Client: What surface does this nanobody cover on its target, a type II toxin-antitoxin system RelE/ParE family toxin from Phenylobacterium aquaticum?

Target: MRVRFTRRAFNDLMAQVDWLEQFSPDAARRASQSIQDTLAWLADYPLAAPRVDADHRDVAVRFGRDGFFIRYRIDREDLVVVRVFHGRQAR

Starting binder: QVQLVESGGGSVQAGGSLRLSCVASGDTDIVNGMGWFRQAPGKEREGVAALIIVGGRTYYADSVKGRFTVSLDNAKNTVYLQMNSLKPEDTALYYCAAGSPFLGNPLSPKAYDYWGQGTQVTVSA

Structure prediction before any mutation:
Amino acid sequence: MRVRFTRRAFNDLMAQVDWLEQFSPDAARRASQSIQDTLAWLADYPLAAPRVDADHRDVAVRFGRDGFFIRYRIDREDLVVVRVFHGRQAR
Amino acid sequence: QVQLVESGGGSVQAGGSLRLSCVASGDTDIVNGMGWFRQAPGKEREGVAALIIVGGRTYYADSVKGRFTVSLDNAKNTVYLQMNSLKPEDTALYYCAAGSPFLGNPLSPKAYDYWGQGTQVTVSA
């Protein structure tokens, strides 16, 4: 499947990466890579993550202590990321 | 599905200016960045300029800094490339690209999902 980001999800991601950049450019790069790696395998296994509602699933991204959660939906041939949450963020 | 249509190419003498336009249509909610690339005959496609829609951050190849400016009209889903002080070395087929270029280099073709068919720019000495 092809991975796409909504405007909101892209904003979520940029905010997370920019915040990490302030502490460590290397951590920001590693977090970005962990998100990419998770989405790459998820594109091959789009049903692997548990549903959070009728249309959405959340996949965990392991990174540091808290990690991230990616909320996505499947739209025909597209895996559409709709949100990116920090691991401590309310969902 | 996103369609991209470039326009504004043409022939100009060295030192001249051209303005390229790229109109995005279709599912533009998944377009988070747009870029301009170019390919001269016998050369690899190279990144020229890029813009991240949120925040408006821009990126330029060193060879065009100070001469080219990328800008966005978000209401029209249109990105522009203003090309000033053109050189014969700028002669190429110019492509518009769209995607979500959040990792790596926004001037890398790998960062983009959708591509236009290109518009020719020719700069004569």

Consultant: It covers the target's first strand, around Arg4 and Phe5, and helical patches around Arg7, Phe10 and Leu13 and around Ser32 and Gln36. Numbering is sequential along each chain, not by an antibody scheme. All structures and outcomes here are computed, not measured. Each trial alters the binder and is compared with the parent, the best design so far.

Client: Consider I30Y/I53F. Ile30 in CDR1 rests against target Arg4, and Ile53 in CDR2 against target Arg7. Does the pair raise, lower or preserve binding?

Consultant: It roughly preserves predicted binding, so the parent stays. Phe53 keeps the Arg7 contact, while Tyr30 touches target Arg4, Thr6 and Val80 and hydrogen-bonds to Arg73. Binder Asp29 and Asn32 lose hydrogen bonds to Arg7, however, so gains and losses may cancel.

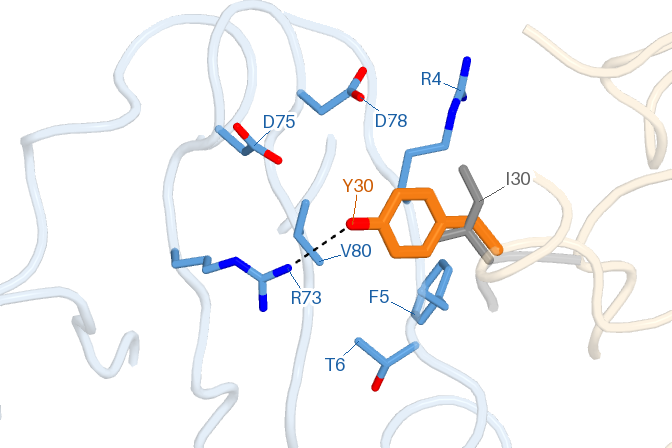
I30Y near target Arg4, Thr6, Arg73 and Val80, with the old side chain gray, the new one orange and target residues blue. Throughout, dashed lines are the polar contacts of just the one model drawn; only those that persist from model to model count as bonds in the text.

Client: Phe102 in CDR3 lies against target Phe10 and Leu13. What is your best estimate for F102A?

Consultant: It weakens binding, by this estimate. Ala102 touches target Phe10 and Met14, and binder Leu103 picks up Leu13, but a methyl group probably cannot cover this hydrophobic patch as a ring does.

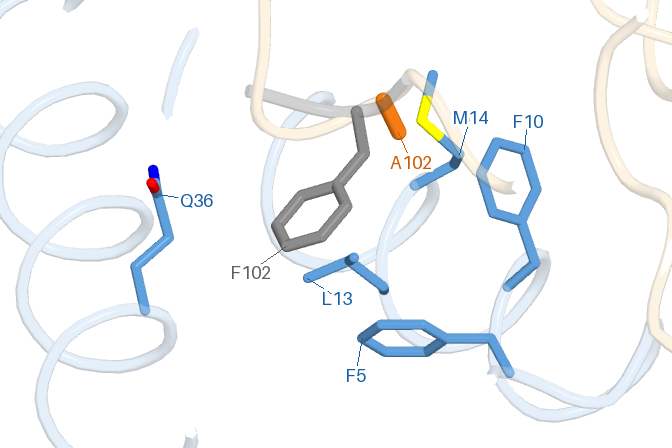
F102A beside target Phe10, Leu13 and Met14.

Client: Does I30G, removing the side chain that meets target Arg4, favour binding or disfavour it?

Consultant: The prediction strongly disfavours it, and the binder can no longer be placed reliably. Glycine may both remove useful packing and loosen CDR1.

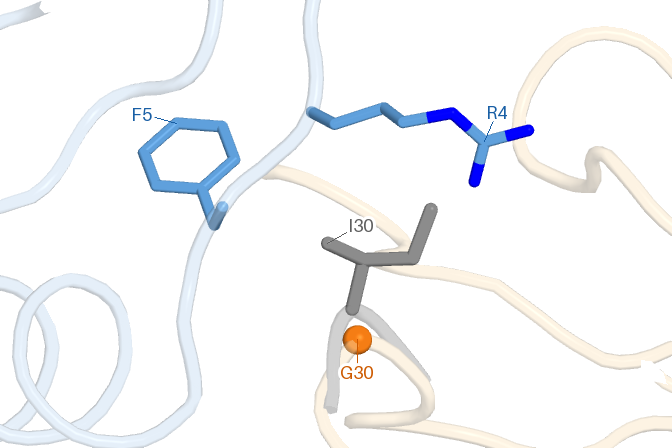
I30G beside target Arg4 and Phe5.

Client: Asp113 in CDR3 lies against target Arg4 and forms a salt bridge with it. What would you expect from D113G?

Consultant: Expect much weaker binding. Gly113 only grazes Arg4, and the lost charge pairing is the likely cause.

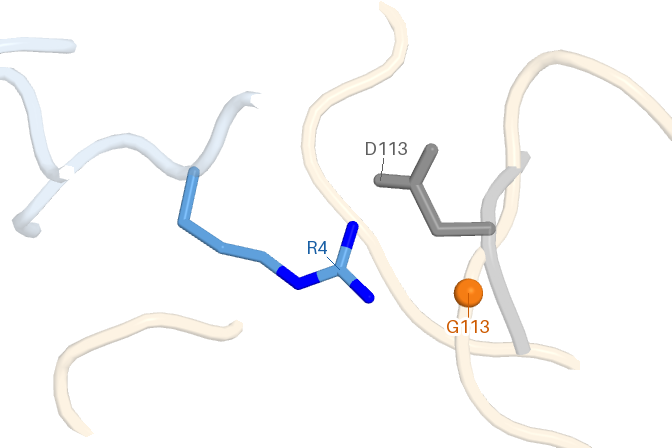
D113G beside target Arg4.

Client: Does D113A, at the same salt bridge, disrupt association?

Consultant: Yes, severely, in the prediction. Ala113 makes a backbone hydrogen bond to target Arg2 but cannot pair with Arg4. Since alanine also fares badly, the missing carboxylate is a better explanation than glycine's flexibility.

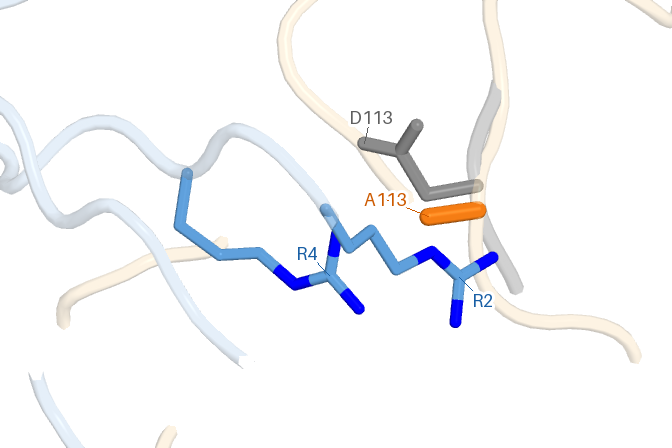
D113A with target Arg2 and Arg4.

Client: Thr28 in CDR1 just brushes target Arg7. Which direction does binding move with T28Y?

Consultant: Predicted binding stays about flat, and the parent is unchanged. Tyr28 makes equally little contact, suggesting that this position sits at the rim.

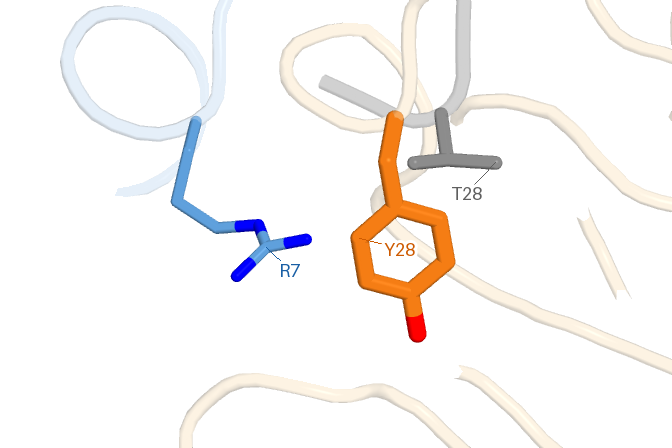
T28Y near target Arg7.

Client: Consider Y112W, where Tyr112 in CDR3 has no persistent contact with the target. What happens to binding?

Consultant: Predicted binding rises, and this design becomes the parent. Trp112 has no persistent contact either, so the contacts do not explain the gain. The larger ring might help support the loop.

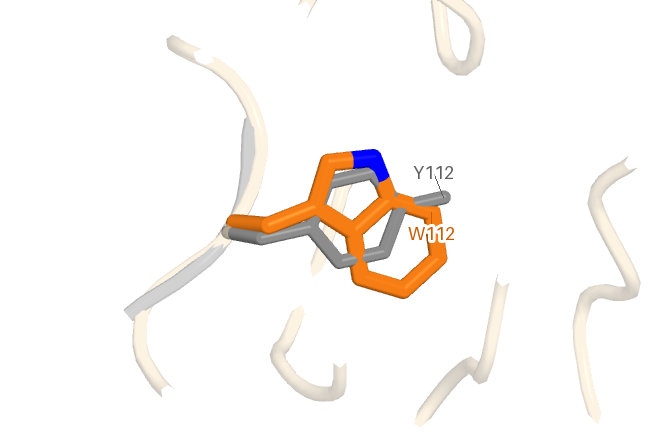
Y112W, with no target residue close enough to be drawn.

Client: In this parent, Ile30 touches target Arg4 and Phe5, and Ser100 in CDR3 sits against target Phe5 and Phe10. Would you estimate that I30Y/S100N strengthens, weakens or preserves binding?

Consultant: It weakens it, by this estimate, and is dropped. Asn100 keeps both phenylalanine contacts, Tyr30 trades Phe5 for target Thr6, Val80 and Arg73, and binder Arg57 gains a salt bridge to target Asp18. But binder Asp29 loses its backbone hydrogen bond to target Arg7, as it did with Tyr30 before, and binder Asp113 packs less against Arg4. Neither replacement can be blamed alone.

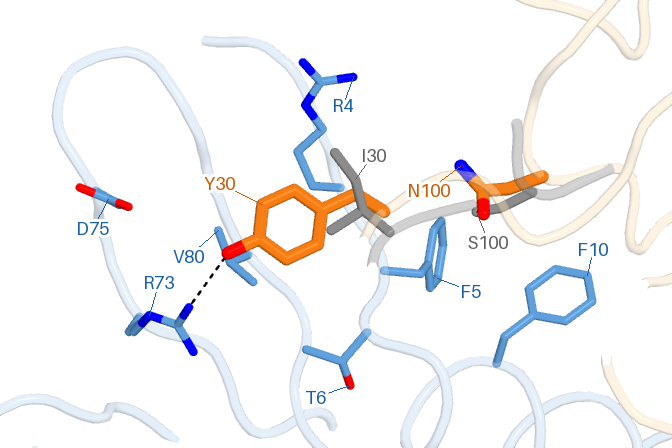
I30Y/S100N with target Arg4, Phe5, Thr6, Phe10 and Arg73.

Client: Does S100R, at the serine next to target Phe5 and Phe10, favour binding or disfavour it?

Consultant: It strongly disfavours predicted binding, leaving no dependable arrangement of the complex. A long, charged side chain probably cannot fit beside those rings.

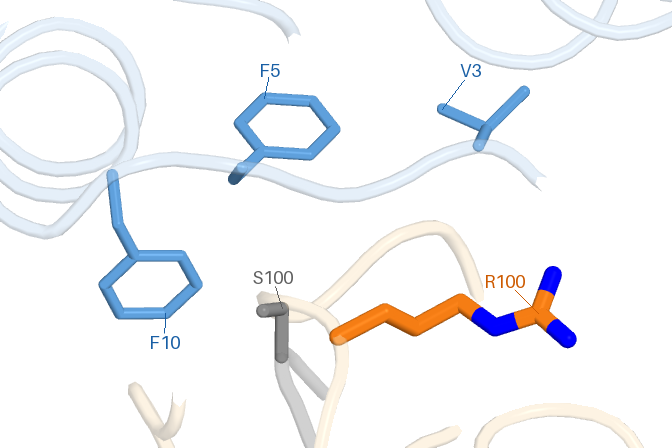
S100R with target Val3, Phe5 and Phe10.

Client: What would you expect from S100I, against the same rings?

Consultant: Expect far weaker binding, again with the binder's position uncertain. Hydrophobic character is evidently not enough. The space may admit only a small side chain.

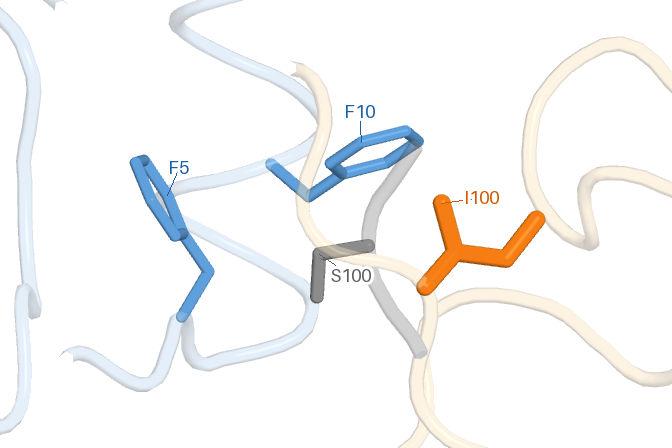
S100I beside target Phe5 and Phe10.

Client: With Trp112 in place, binder Phe102 touches target Phe5, Phe10, Leu13 and Gln36. Does F102A disrupt association here?

Consultant: Yes, predicted association suffers. Ala102 again reaches only target Phe10 and Met14, and binder Leu103's new contact with Leu13 apparently cannot make up for the ring.

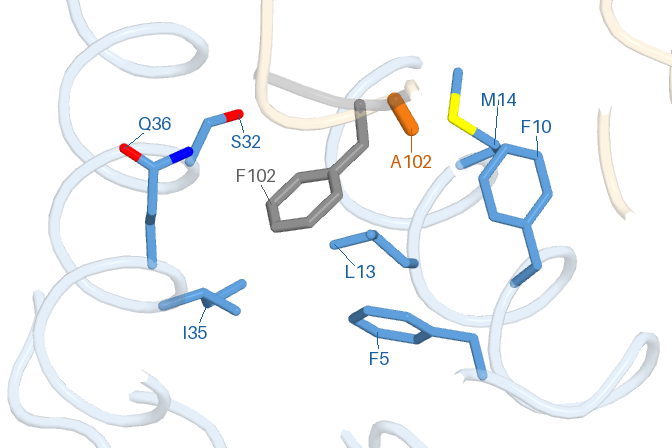
F102A among target Phe5, Phe10, Leu13, Met14 and Gln36.

Client: Which way does binding move if F102L replaces that same ring?

Consultant: Downward, in the prediction. Leu102 touches target Phe10, Leu13 and Met14 but misses Phe5 and Gln36. It is hydrophobic, yet seems to lack the reach and flat shape to span the site.

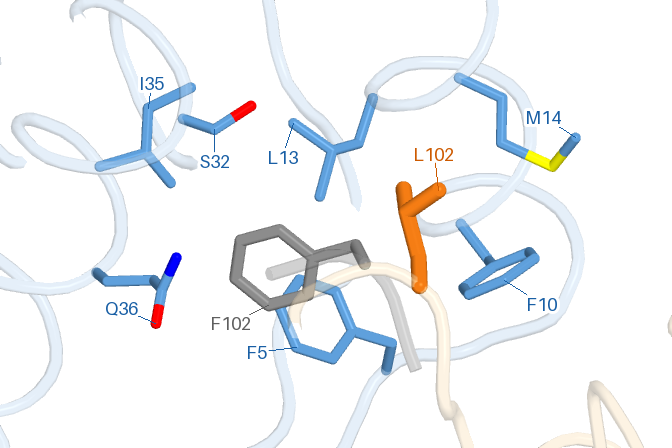
F102L among target Phe5, Phe10, Leu13, Met14 and Gln36.

Client: Consider I30V/Y114M. Ile30 meets target Arg4 and Phe5, while Tyr114 in CDR3 lies against Arg4 and hydrogen-bonds to it. Does the pair raise, lower or preserve binding?

Consultant: It raises predicted binding, and both replacements enter the parent. Val30 keeps isoleucine's contacts, and Met114 touches Arg4 without the hydrogen bond. Binder Phe102 gains target Ser32, while binder Asp113 loses packing against Arg4 but keeps the salt bridge. The interface may settle more comfortably, though the credit cannot be divided.

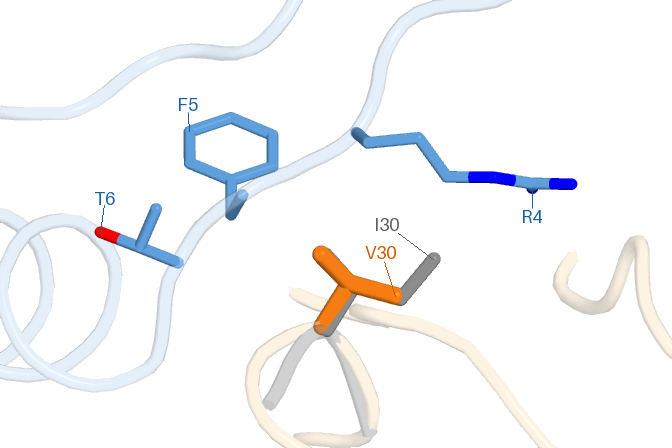
I30V beside target Arg4, Phe5 and Thr6.

Client: Binder Phe102 now contacts target Phe5, Phe10, Leu13, Ser32, Ile35 and Gln36. What is your estimate for F102M?

Consultant: Predicted binding weakens greatly. Met102 retains Phe5, Leu13 and Gln36 but loses Phe10, Ser32 and Ile35. Like alanine and leucine, it probably cannot fill the space that a broad, rigid ring occupies.

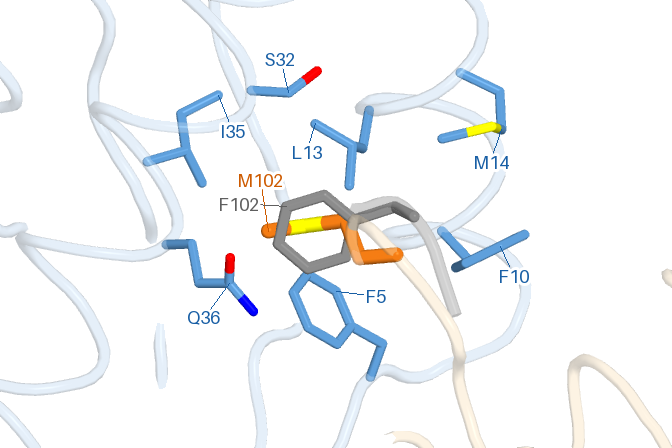
F102M among target Phe5, Phe10, Leu13, Ser32, Ile35 and Gln36.

Client: Binder Ile53 rests against target Arg7. Does I53F on its own favour binding or disfavour it?

Consultant: The prediction favours it, and Phe53 joins the parent. Its partner is still Arg7, but an aromatic face may suit the flat, charged end of arginine better. The earlier tie involved Tyr30 and a different parent, either of which could have masked the benefit.

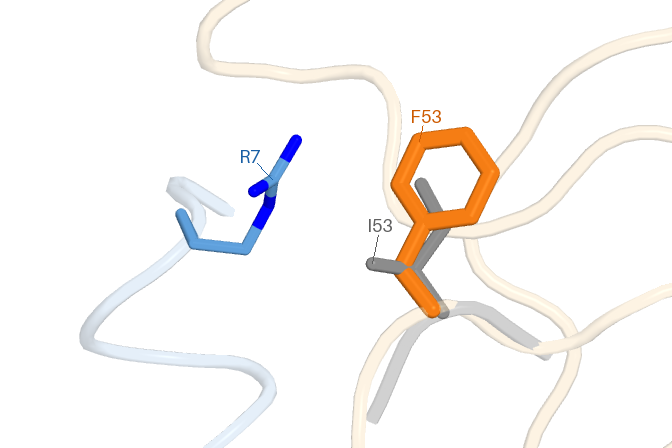
I53F beside target Arg7.

Client: Binder Ser100 still meets target Phe5 and Phe10. What would you expect from S100I in this parent?

Consultant: Expect much weaker binding. Ile100 makes no lasting contact with the target, and binder Asn32, Phe102 and Leu103 lose packing against target Arg7, Ser32 and Gln33, respectively. Extra bulk here seems to unseat the surrounding interface.

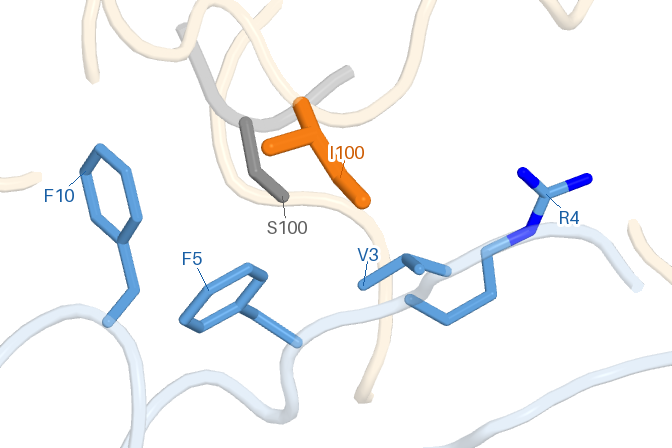
S100I with target Val3, Arg4, Phe5 and Phe10.

Client: Val54 in CDR2 touches target Phe10, Asn11 and Met14. Does V54Y disrupt association?

Consultant: No, predicted association improves, and Tyr54 is kept. It retains those contacts and extends to target Ala15, probably covering more of the helix face.

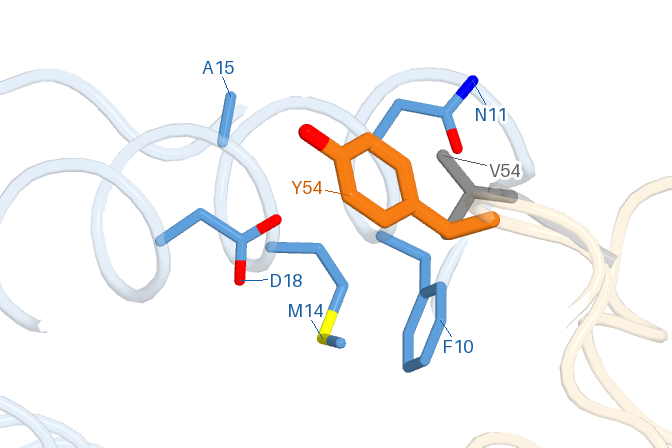
V54Y along target Phe10, Asn11, Met14, Ala15 and Asp18.

Client: Which design is best overall?

Consultant: The one carrying I30V/I53F/V54Y/Y112W/Y114M. It is predicted to bind far better than the start, with a confidently modelled interface.

Final binder: QVQLVESGGGSVQAGGSLRLSCVASGDTDVVNGMGWFRQAPGKEREGVAALIFYGGRTYYADSVKGRFTVSLDNAKNTVYLQMNSLKPEDTALYYCAAGSPFLGNPLSPKAWDMWGQGTQVTVSA

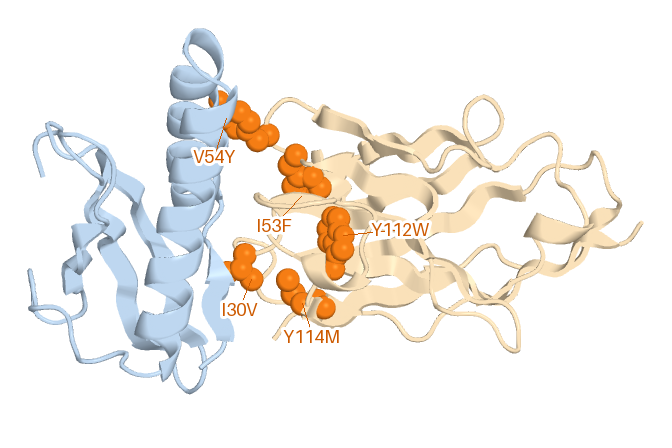
The whole final complex, with the target pale blue, the binder pale orange and side chains that differ from the start as orange spheres.

Client: What does this target want from a binder?

Consultant: The predictions favour an aromatic ring at binder position 102, spanning the hydrophobic patch around target Phe5, Phe10, Leu13 and Ile35, with binder Leu103 alongside. They favour a small serine at 100 and an acidic residue at 113 to pair with target Arg4. CDR1 does well with a modest, branched hydrophobic side chain at 30, while binder Asp29, Val31 and Asn32 hydrogen-bond to target Arg7.

In CDR2, they favour rings at 53, against target Arg7, and at 54, along the helix from target Phe10 to Ala15. Tryptophan at 112 helps for reasons the contacts do not show, and methionine at 114 is supported only together with binder Val30.

They argue against glycine at 30, bulk at 100, non-aromatic side chains at 102 and losing the charge at 113.